Binding the OmpA-like domain of MotY

An arginine in a loop, just beside a largely nonpolar stretch of beta sheet, is the most distinctive residue of this binding site. It belongs to our target, the OmpA-like domain of the sodium-type flagellar protein MotY from Vibrio parahaemolyticus serotype O3:K6. All structures and outcomes here are model predictions, and none comes from an experiment.

The target sequence: YSFEDIAFTILHYERQGDQLTKASKKRLAQIADYVRHNQDIDLVLVATYTDSTDGKSESQSLSERRAESLRTYFESLGLPEDRIQVQGYGKRRPIADNGTPIGKDKNRRVVISLGRTQ

The starting minibinder, 93 residues long: GFFSDEELEELDNLIVRAVRKLAPADQKFDVFMFPDEEKNEIEFIVAQTTRGMSKEEKKKIMKELKKAVKEVIEKFKKKKKSDTKVTFRVFLL

A model of the two together, with the target as the first chain:
């Protein structure tokens, strides 16, 4: 994978719980492998989001748990804590219509961006 | 003092809207907001894809993003009369 292919990735969650889809789990492993083999990656940025199913407080808590789970995942691969920044946004910043099942699927996401030293 | 949760959400929405207006239709972006209440600081990071852009196009969008984000921050801090340190970085991907 080139940097351009991997540096901005959207992953999706199953409709219930904290589980990424099977395809997103595979993609996450590819991101992790890329970071491990590319020393010029100096920051992993993770933003997590929910759909609008739950209230603001519940959505915020869920997204925070998702963000912390991903931080733990990257740390378990040997990435230093200071190279990983994570944040949960709850149901803020929808990218699709929460009034449709497909739109909700798109909103239940994590965005991973890779910063690199130029 | 530090911004309330409502003020943080307002600022975040303003930054996201400003970046969205500049984002080309065939590109993607996200905005990361990292508040640190203990330090009275907020860092924003804008990640913007630039697939297929020339060096000149990348320079232009970098300048436009920095200008737009800076203007939102300055206006918001003035409106709220806030001393919170708000910084930002832009990553072109």
């Amino acid at each position: 994978y080139s940097f351009e292919d991997i540096a901005f990735t959207i992953l999706h969650y199953e409709r219930q719980g904290d589980q990424l889809t099977k395809a997103s789990k595979k993609r996450l492993a590819q991101i992790a492998d890329y970071v491990r083999h590319n020393q010029d990656i100096d920051l992993v940025l993770v933003a997590t989001y929910t759909d609008s199913t739950d209230g603001k407080s519940e959505s915020q808590s869920l997204s925070e748990r998702r963000a912390e789970s991903l931080r733990t995942y990257f740390e378990s691969l040997g990435l230093p804590e200071d190279r990983i920044q994570v944040q949960g946004y709850g149901k803020r910043r929808p990218i699709a219509d929460n009034g449709t099942p497909i739109g909700k699927d798109k909103n239940r996401r994590v965005v991973i961006s890779l910063g690199r030293t130029q | 003092g530090f911004f309330s949760d409502e003020e943080l959400e307002e600022l975040d929405n303003l930054i996201v809207r400003a970046v969205r207006k500049l984002a080309p239709a065939d590109q993607k972006f996200d905005v990361f907001m990292f508040p640190d209440e203990e330090k009275n600081e907020i860092e924003f990071i804008v990640a913007q894809t630039t697939r297929g852009m020339s060096k000149e196009e990348k320079k232009k969008i970098m300048k436009e993003l920095k200008k737009a984000v800076k203007e939102v921050i300055e206006k918001f801090k003035k409106k709220k009369k806030s001393d919170t340190k708000v910084t930002f970085r832009v990553f072109l991907l």

That arginine is target Arg93. The binder meets it with Asp12 and Val16 from its first helix and with Asp30 and Val31 from its first strand. The binder's sheet also covers target Phe8, Leu43, Leu45 and Val111. Each mutant is made from, and compared with, the best design so far, which we call the template.

The first mutant carries D30V and V31W in the first strand, and it is a far poorer predicted binder. In the template, Asp30 forms a salt bridge with target Arg93 and a hydrogen bond with target Tyr49, while Val31 makes a backbone hydrogen bond to the same arginine. The mutant cannot be placed reliably, so its contacts are unknown. A bulky tryptophan may disrupt the strand's fit, but the two effects cannot be separated.

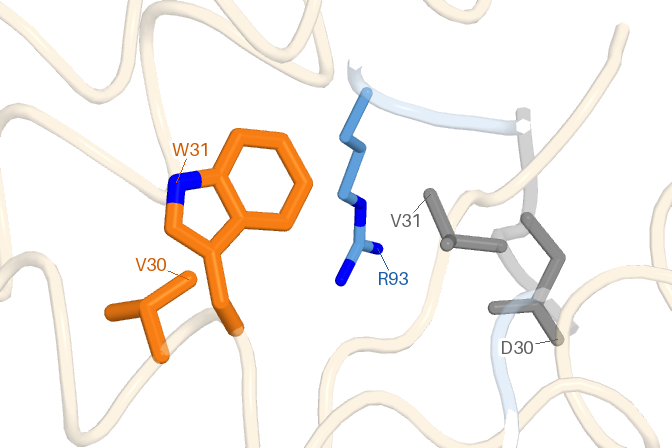
D30V and V31W near target Arg93, with the old binder laid onto the new pose, old side chains in gray, new ones in orange and the target in blue. Throughout, dashed lines are the polar contacts of just the one model drawn; the description keeps to bonds found in a majority of the models.

F29W and F32G, on the same strand, are predicted to weaken binding. Binder position 29 only grazes target Phe8 with either ring. Binder Phe32 lies against target Leu45, Val46, Ala47 and Ser113, whereas glycine hardly reaches the surface. Removing that ring with nothing to compensate may be costly, or the tryptophan may fit badly.

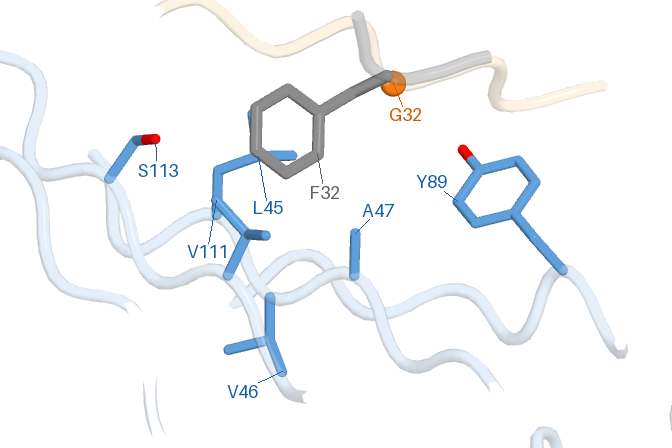
F32G among target Leu45, Val46, Ala47 and Ser113.

Combining D30F, T49P and L93R, one in each strand, leaves predicted binding about the same. Binder Phe30 gives up the aspartate's polar bonds but rests against target Phe8, Ala47 and Val111. Proline shifts binder position 49 from target Phe8 to Phe3, Glu4 and Ala7. The binder's new Arg93 leaves target Ala7 and Phe8 and hydrogen bonds to the backbone of target Arg116. Gains and losses may simply cancel.

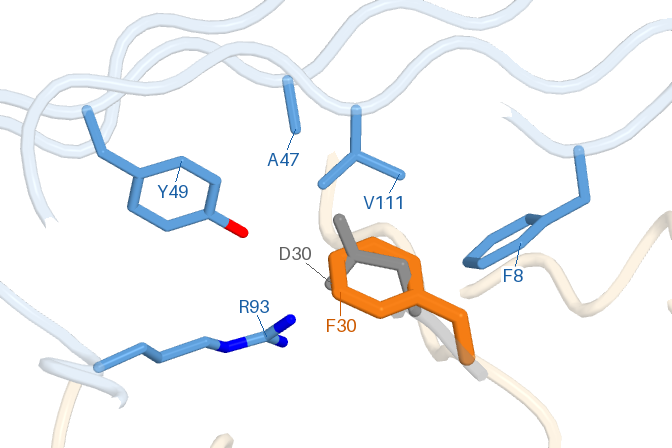
D30F with target Phe8, Ala47, Tyr49, Arg93 and Val111.

With A25P in a loop, F32G in the first strand and A47T in the second, the modelled interaction gets stronger. Binder position 25 has no lasting target contact before or after, and Gly32 again sheds the ring's packing. Binder Thr47, however, sits against target Ser113 and hydrogen bonds to it, where alanine scarcely made contact. A plausible reading is that threonine takes over a polar spot that the ring used to cover, though no substitution is tested alone. This mutant becomes the template.

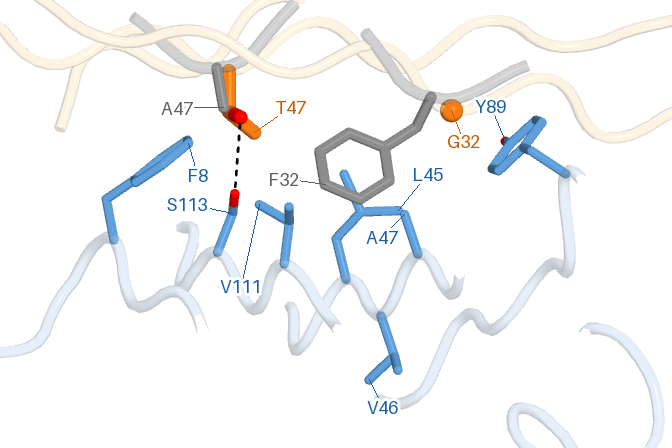
F32G and A47T facing target Phe8, Leu45, Tyr89 and Ser113.

Next come L8I in the first helix and K28L and F29V in the first strand, which together are predicted to boost binding. Binder position 8 stays off the target, and position 29 still just brushes target Phe8. Binder Leu28 leans on that ring as lysine did, and a wholly nonpolar side chain may suit it better. Elsewhere, binder Arg20 gains hydrogen bonds to the backbone of target Arg93 and Pro94, despite nearing the like charge of target Arg109, while binder Asp30 loses its salt bridge. The benefit may therefore be partly indirect. All three substitutions are carried forward.

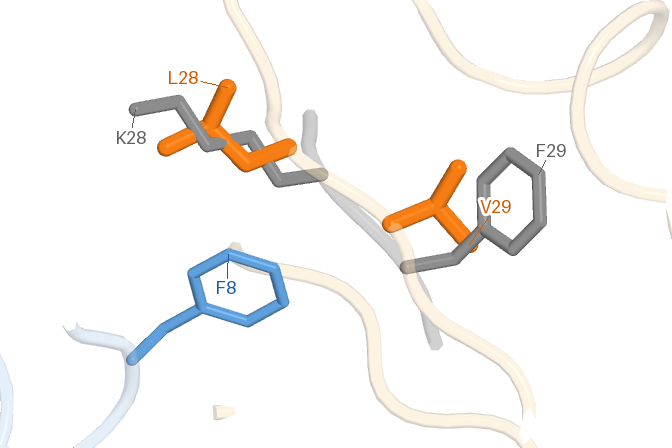
K28L and F29V beside target Phe8.

The pair D30E and E43K, in the first and second strands, is computed to be favorable. Longer by one methylene, binder Glu30 restores the salt bridge to target Arg93, keeps the hydrogen bond to target Tyr49, and adds packing against that tyrosine and target Ala47. Binder Lys43 hydrogen bonds to target Gln85, where glutamate had no steady partner. Either substitution could supply the gain, and both enter the template.

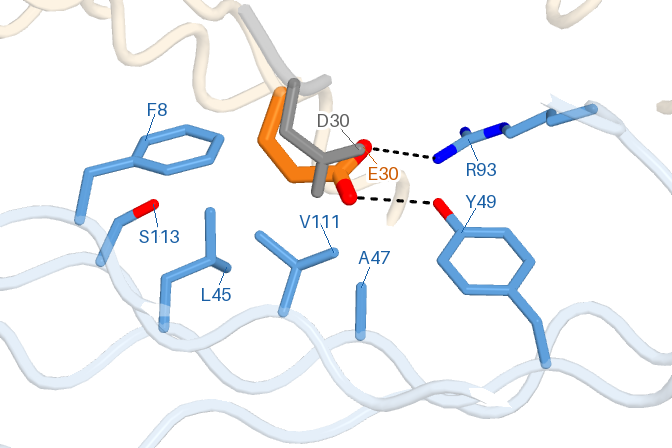
D30E surrounded by target Phe8, Ala47, Tyr49, Arg93 and Val111.

A mutant with I8L in the first helix and Q27E and S82A in loops shows little change in predicted binding. None of these positions engages the target with either side chain. The reversal at binder position 8 suggests that isoleucine contributed little earlier. As with any tie, the template stays.

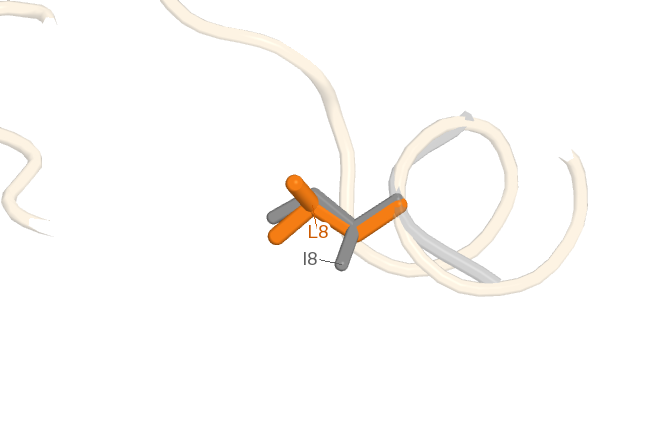
I8L, with no target residue close enough to be drawn.

R51H in a loop and R89Y in the third strand are computed to be roughly neutral. Binder Arg51 forms a salt bridge with target Asp5 and a hydrogen bond to the backbone of target Glu4, while histidine only rests against Glu4. Binder position 89 loses a glancing contact with target Thr117. The polar bonds seem dispensable, perhaps because water competes for them.

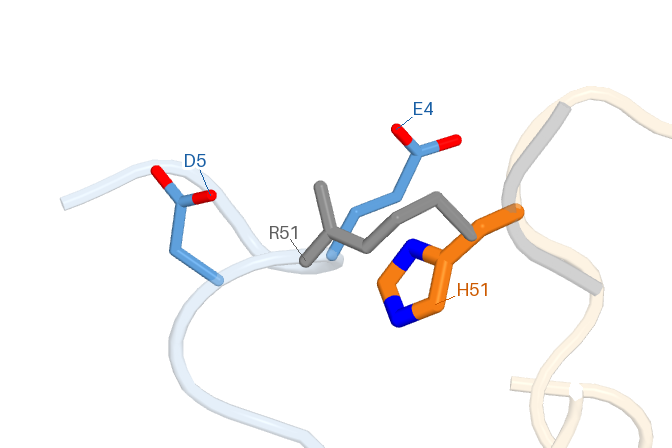
R51H next to target Glu4 and Asp5.

Together, R20D in the first helix and T47S and L93N in the sheet are predicted to diminish binding sharply. Binder Asp20 loses the arginine's hold on the backbone of target Arg93 and Pro94. Binder Ser47 keeps the hydrogen bond to target Ser113 but, lacking a methyl group, loses the packing. Binder Asn93 bonds to the backbone of target Ala7 and Leu114 but leaves target Phe8. The new polar contacts apparently fail to repay these losses, any of which could dominate.

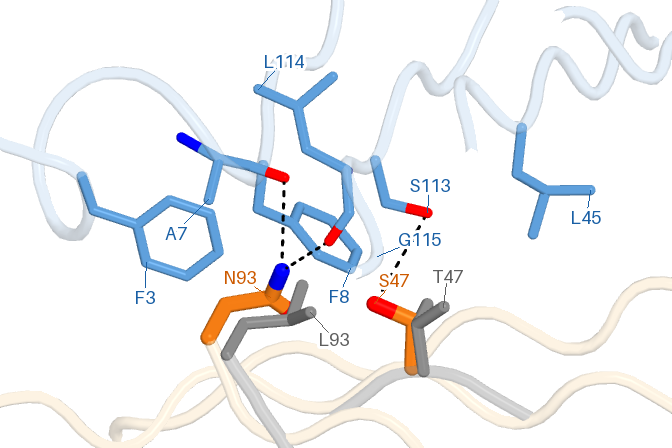
L93N and T47S with target Ala7, Phe8, Ser113 and Leu114.

When the first strand takes E30H, M33V and F34L, the modelled interaction gets much weaker. Binder His30 still hydrogen bonds to target Tyr49 but forms no salt bridge, and binder Val33 preserves the backbone bond to target Tyr89. Binder Phe34 spans target Leu45, Gln85, Val86 and Gln87, whereas leucine reaches only Gln85. The first helix also loses contacts with the target's arginines. Since an earlier mutant tolerated losing the acid at position 30, the missing ring is a reasonable suspect, though an unproven one.

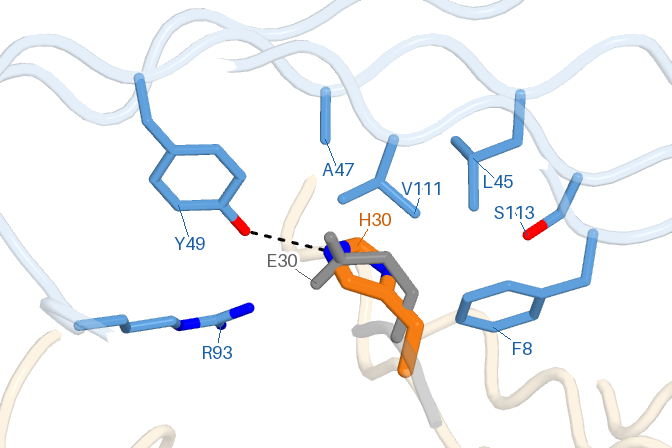
E30H among target Phe8, Ala47, Tyr49, Arg93 and Val111.

D12K and V16D in the first helix, with T49D in the second strand, give a much poorer predicted binder. The template's Asp12 pairs with target Arg92 and Arg93, its Val16 lies along the latter, and its Thr49 touches target Phe8. No trustworthy arrangement emerges for the mutant. We can infer that lysine would be repelled by the arginines, and that aspartates would be awkward replacements for side chains that pack.

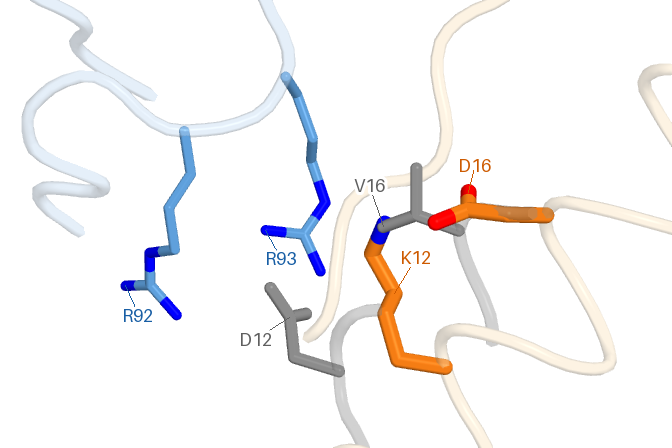
D12K and V16D near target Arg92 and Arg93.

D12Q in the first helix, paired with V29F in the first strand, is computed to be unfavorable. Binder Gln12 hydrogen bonds to target Arg92 and touches target Tyr89 and Arg93, but a neutral amide cannot form the aspartate's salt bridges. Binder Val16 and Arg20 also lose contacts with target Arg93. Binder Phe29, like valine, only skims target Phe8, so the lost charge looks the likelier cause.

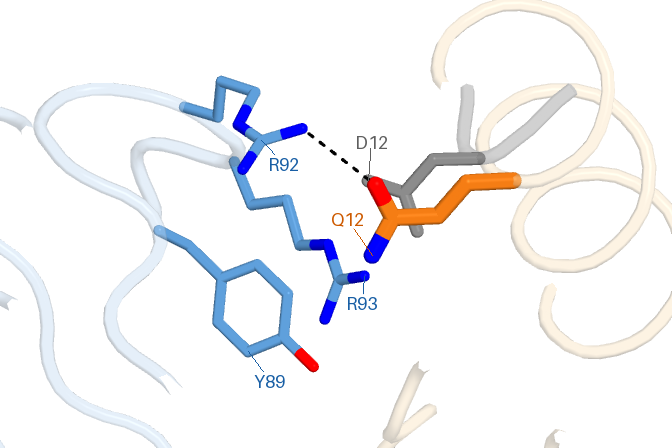
D12Q with target Tyr89, Arg92 and Arg93.

Pairing V29F with the loop substitution Q27A makes no real difference to predicted binding. Binder position 27 remains off the target, and position 29 remains marginal. This supports assigning the previous decline to D12Q. Here binder Asp12 loses its bridge to target Arg92 but keeps the one to target Arg93, hinting that the latter matters more. Binder Arg20 also loses its hydrogen bonds to the target backbone without evident cost.

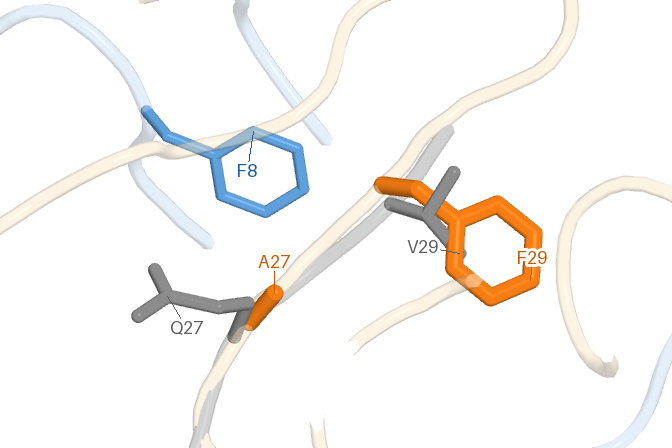
V29F and Q27A, shown with target Phe8.

With M33F in the first strand, R51Y in a loop and F91Y in the third strand, the modelled interaction holds about steady. Binder Phe33 keeps the backbone bond to target Tyr89 and adds packing there. Binder Tyr51 stays against target Glu4 without the arginine's polar bonds. Binder Tyr91 still covers target Leu43 and Gly115 but no longer Arg116. These positions appear tolerant, although opposing effects could be hidden.

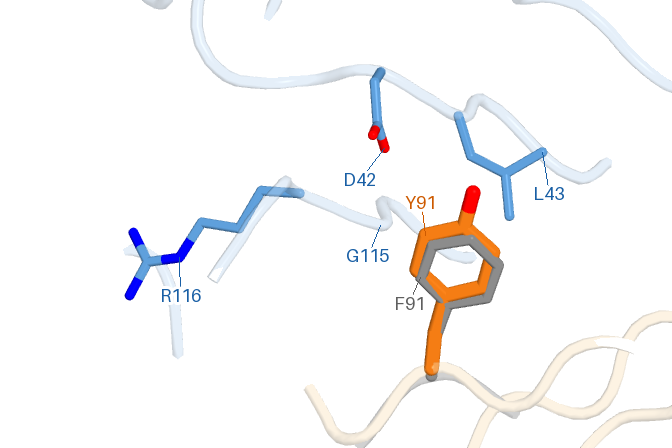
F91Y near target Asp42, Leu43, Gly115 and Arg116.

The mutant bearing L14A in the first helix and T47V in the second strand is probably a poorer predicted binder. Valine resembles threonine in shape and contacts target Phe8 and Ser113, but it has no hydroxyl to bond with the serine. That may explain a decline. Binder position 14 has no steady target contact either way, yet trimming its leucine could loosen the binder's own fold.

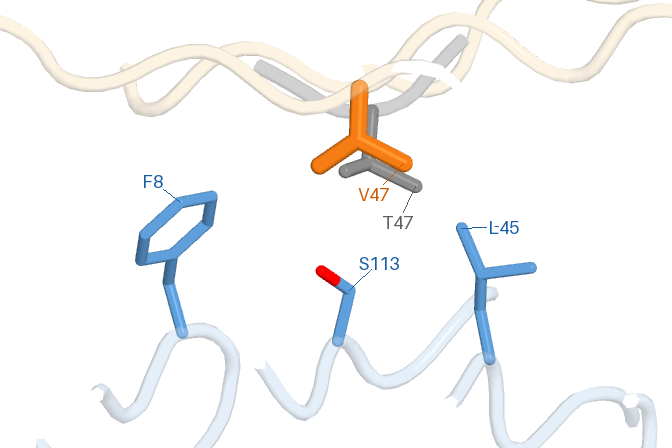
T47V facing target Phe8, Leu45 and Ser113.

R17N and F76Y in the helices, combined with F91Y in the third strand, leave predicted binding essentially unchanged. Neither helical position engages the target before or after. Binder Tyr91 again keeps target Leu43 and Gly115 and releases Arg116, while binder Arg89 gains a salt bridge to target Asp42. The added hydroxyl seems to offer no net advantage.

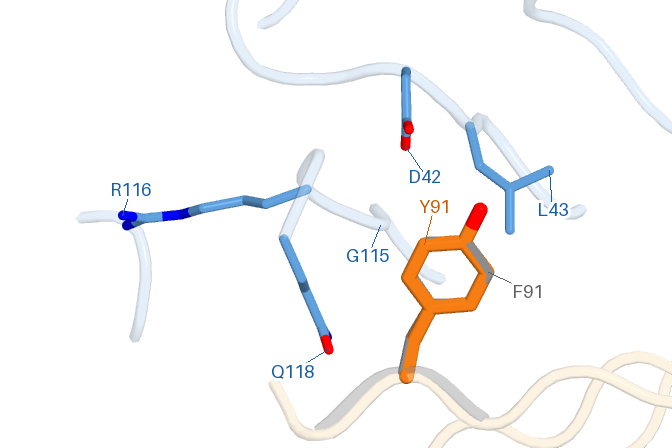
F91Y with target Asp42, Leu43, Gly115, Arg116 and Gln118.

The best design overall is thus the template carrying L8I, A25P, K28L, F29V, D30E, F32G, E43K and A47T. It is a far better predicted binder than the start, and its interface is modelled with confidence.

Its sequence: GFFSDEEIEELDNLIVRAVRKLAPPDQLVEVGMFPDEEKNEIKFIVTQTTRGMSKEEKKKIMKELKKAVKEVIEKFKKKKKSDTKVTFRVFLL

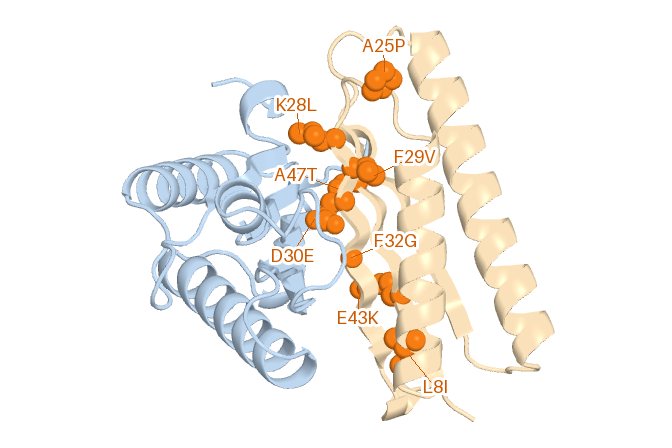
The whole final complex, with the target in pale blue, the binder in pale orange and side chains that differ from the start as orange spheres.

What does this target want from a binder? Around target Arg92 and Arg93, the predictions favor acidic side chains: aspartate at binder position 12, and at position 30 a glutamate long enough both to lie across the sheet and to reach the charge. Binder Val16 and Arg20 and the backbone at positions 31 and 33 complete the hold on that loop. Across the target's sheet, the favored binder has an aromatic ring at 34, a threonine at 47 that offers target Ser113 both packing and a hydrogen bond, and a lysine at 43 facing target Gln85. Glycine at 32 is accepted in that company. Binder leucines at 28 and 93 cover target Phe8, and either phenylalanine or tyrosine at 91 covers target Leu43, while binder positions 33, 51 and 89 allow some variety.

The predictions argue against neutralizing or reversing the charge at binder position 12. They also disfavor combinations that crowd the first strand with tryptophan, shrink binder Phe34, strip binder Thr47 of its methyl or probably its hydroxyl, or put aspartate at 16, 20 or 49. Because these substitutions arrive in groups, the advice is firmer for each combination than for any single residue.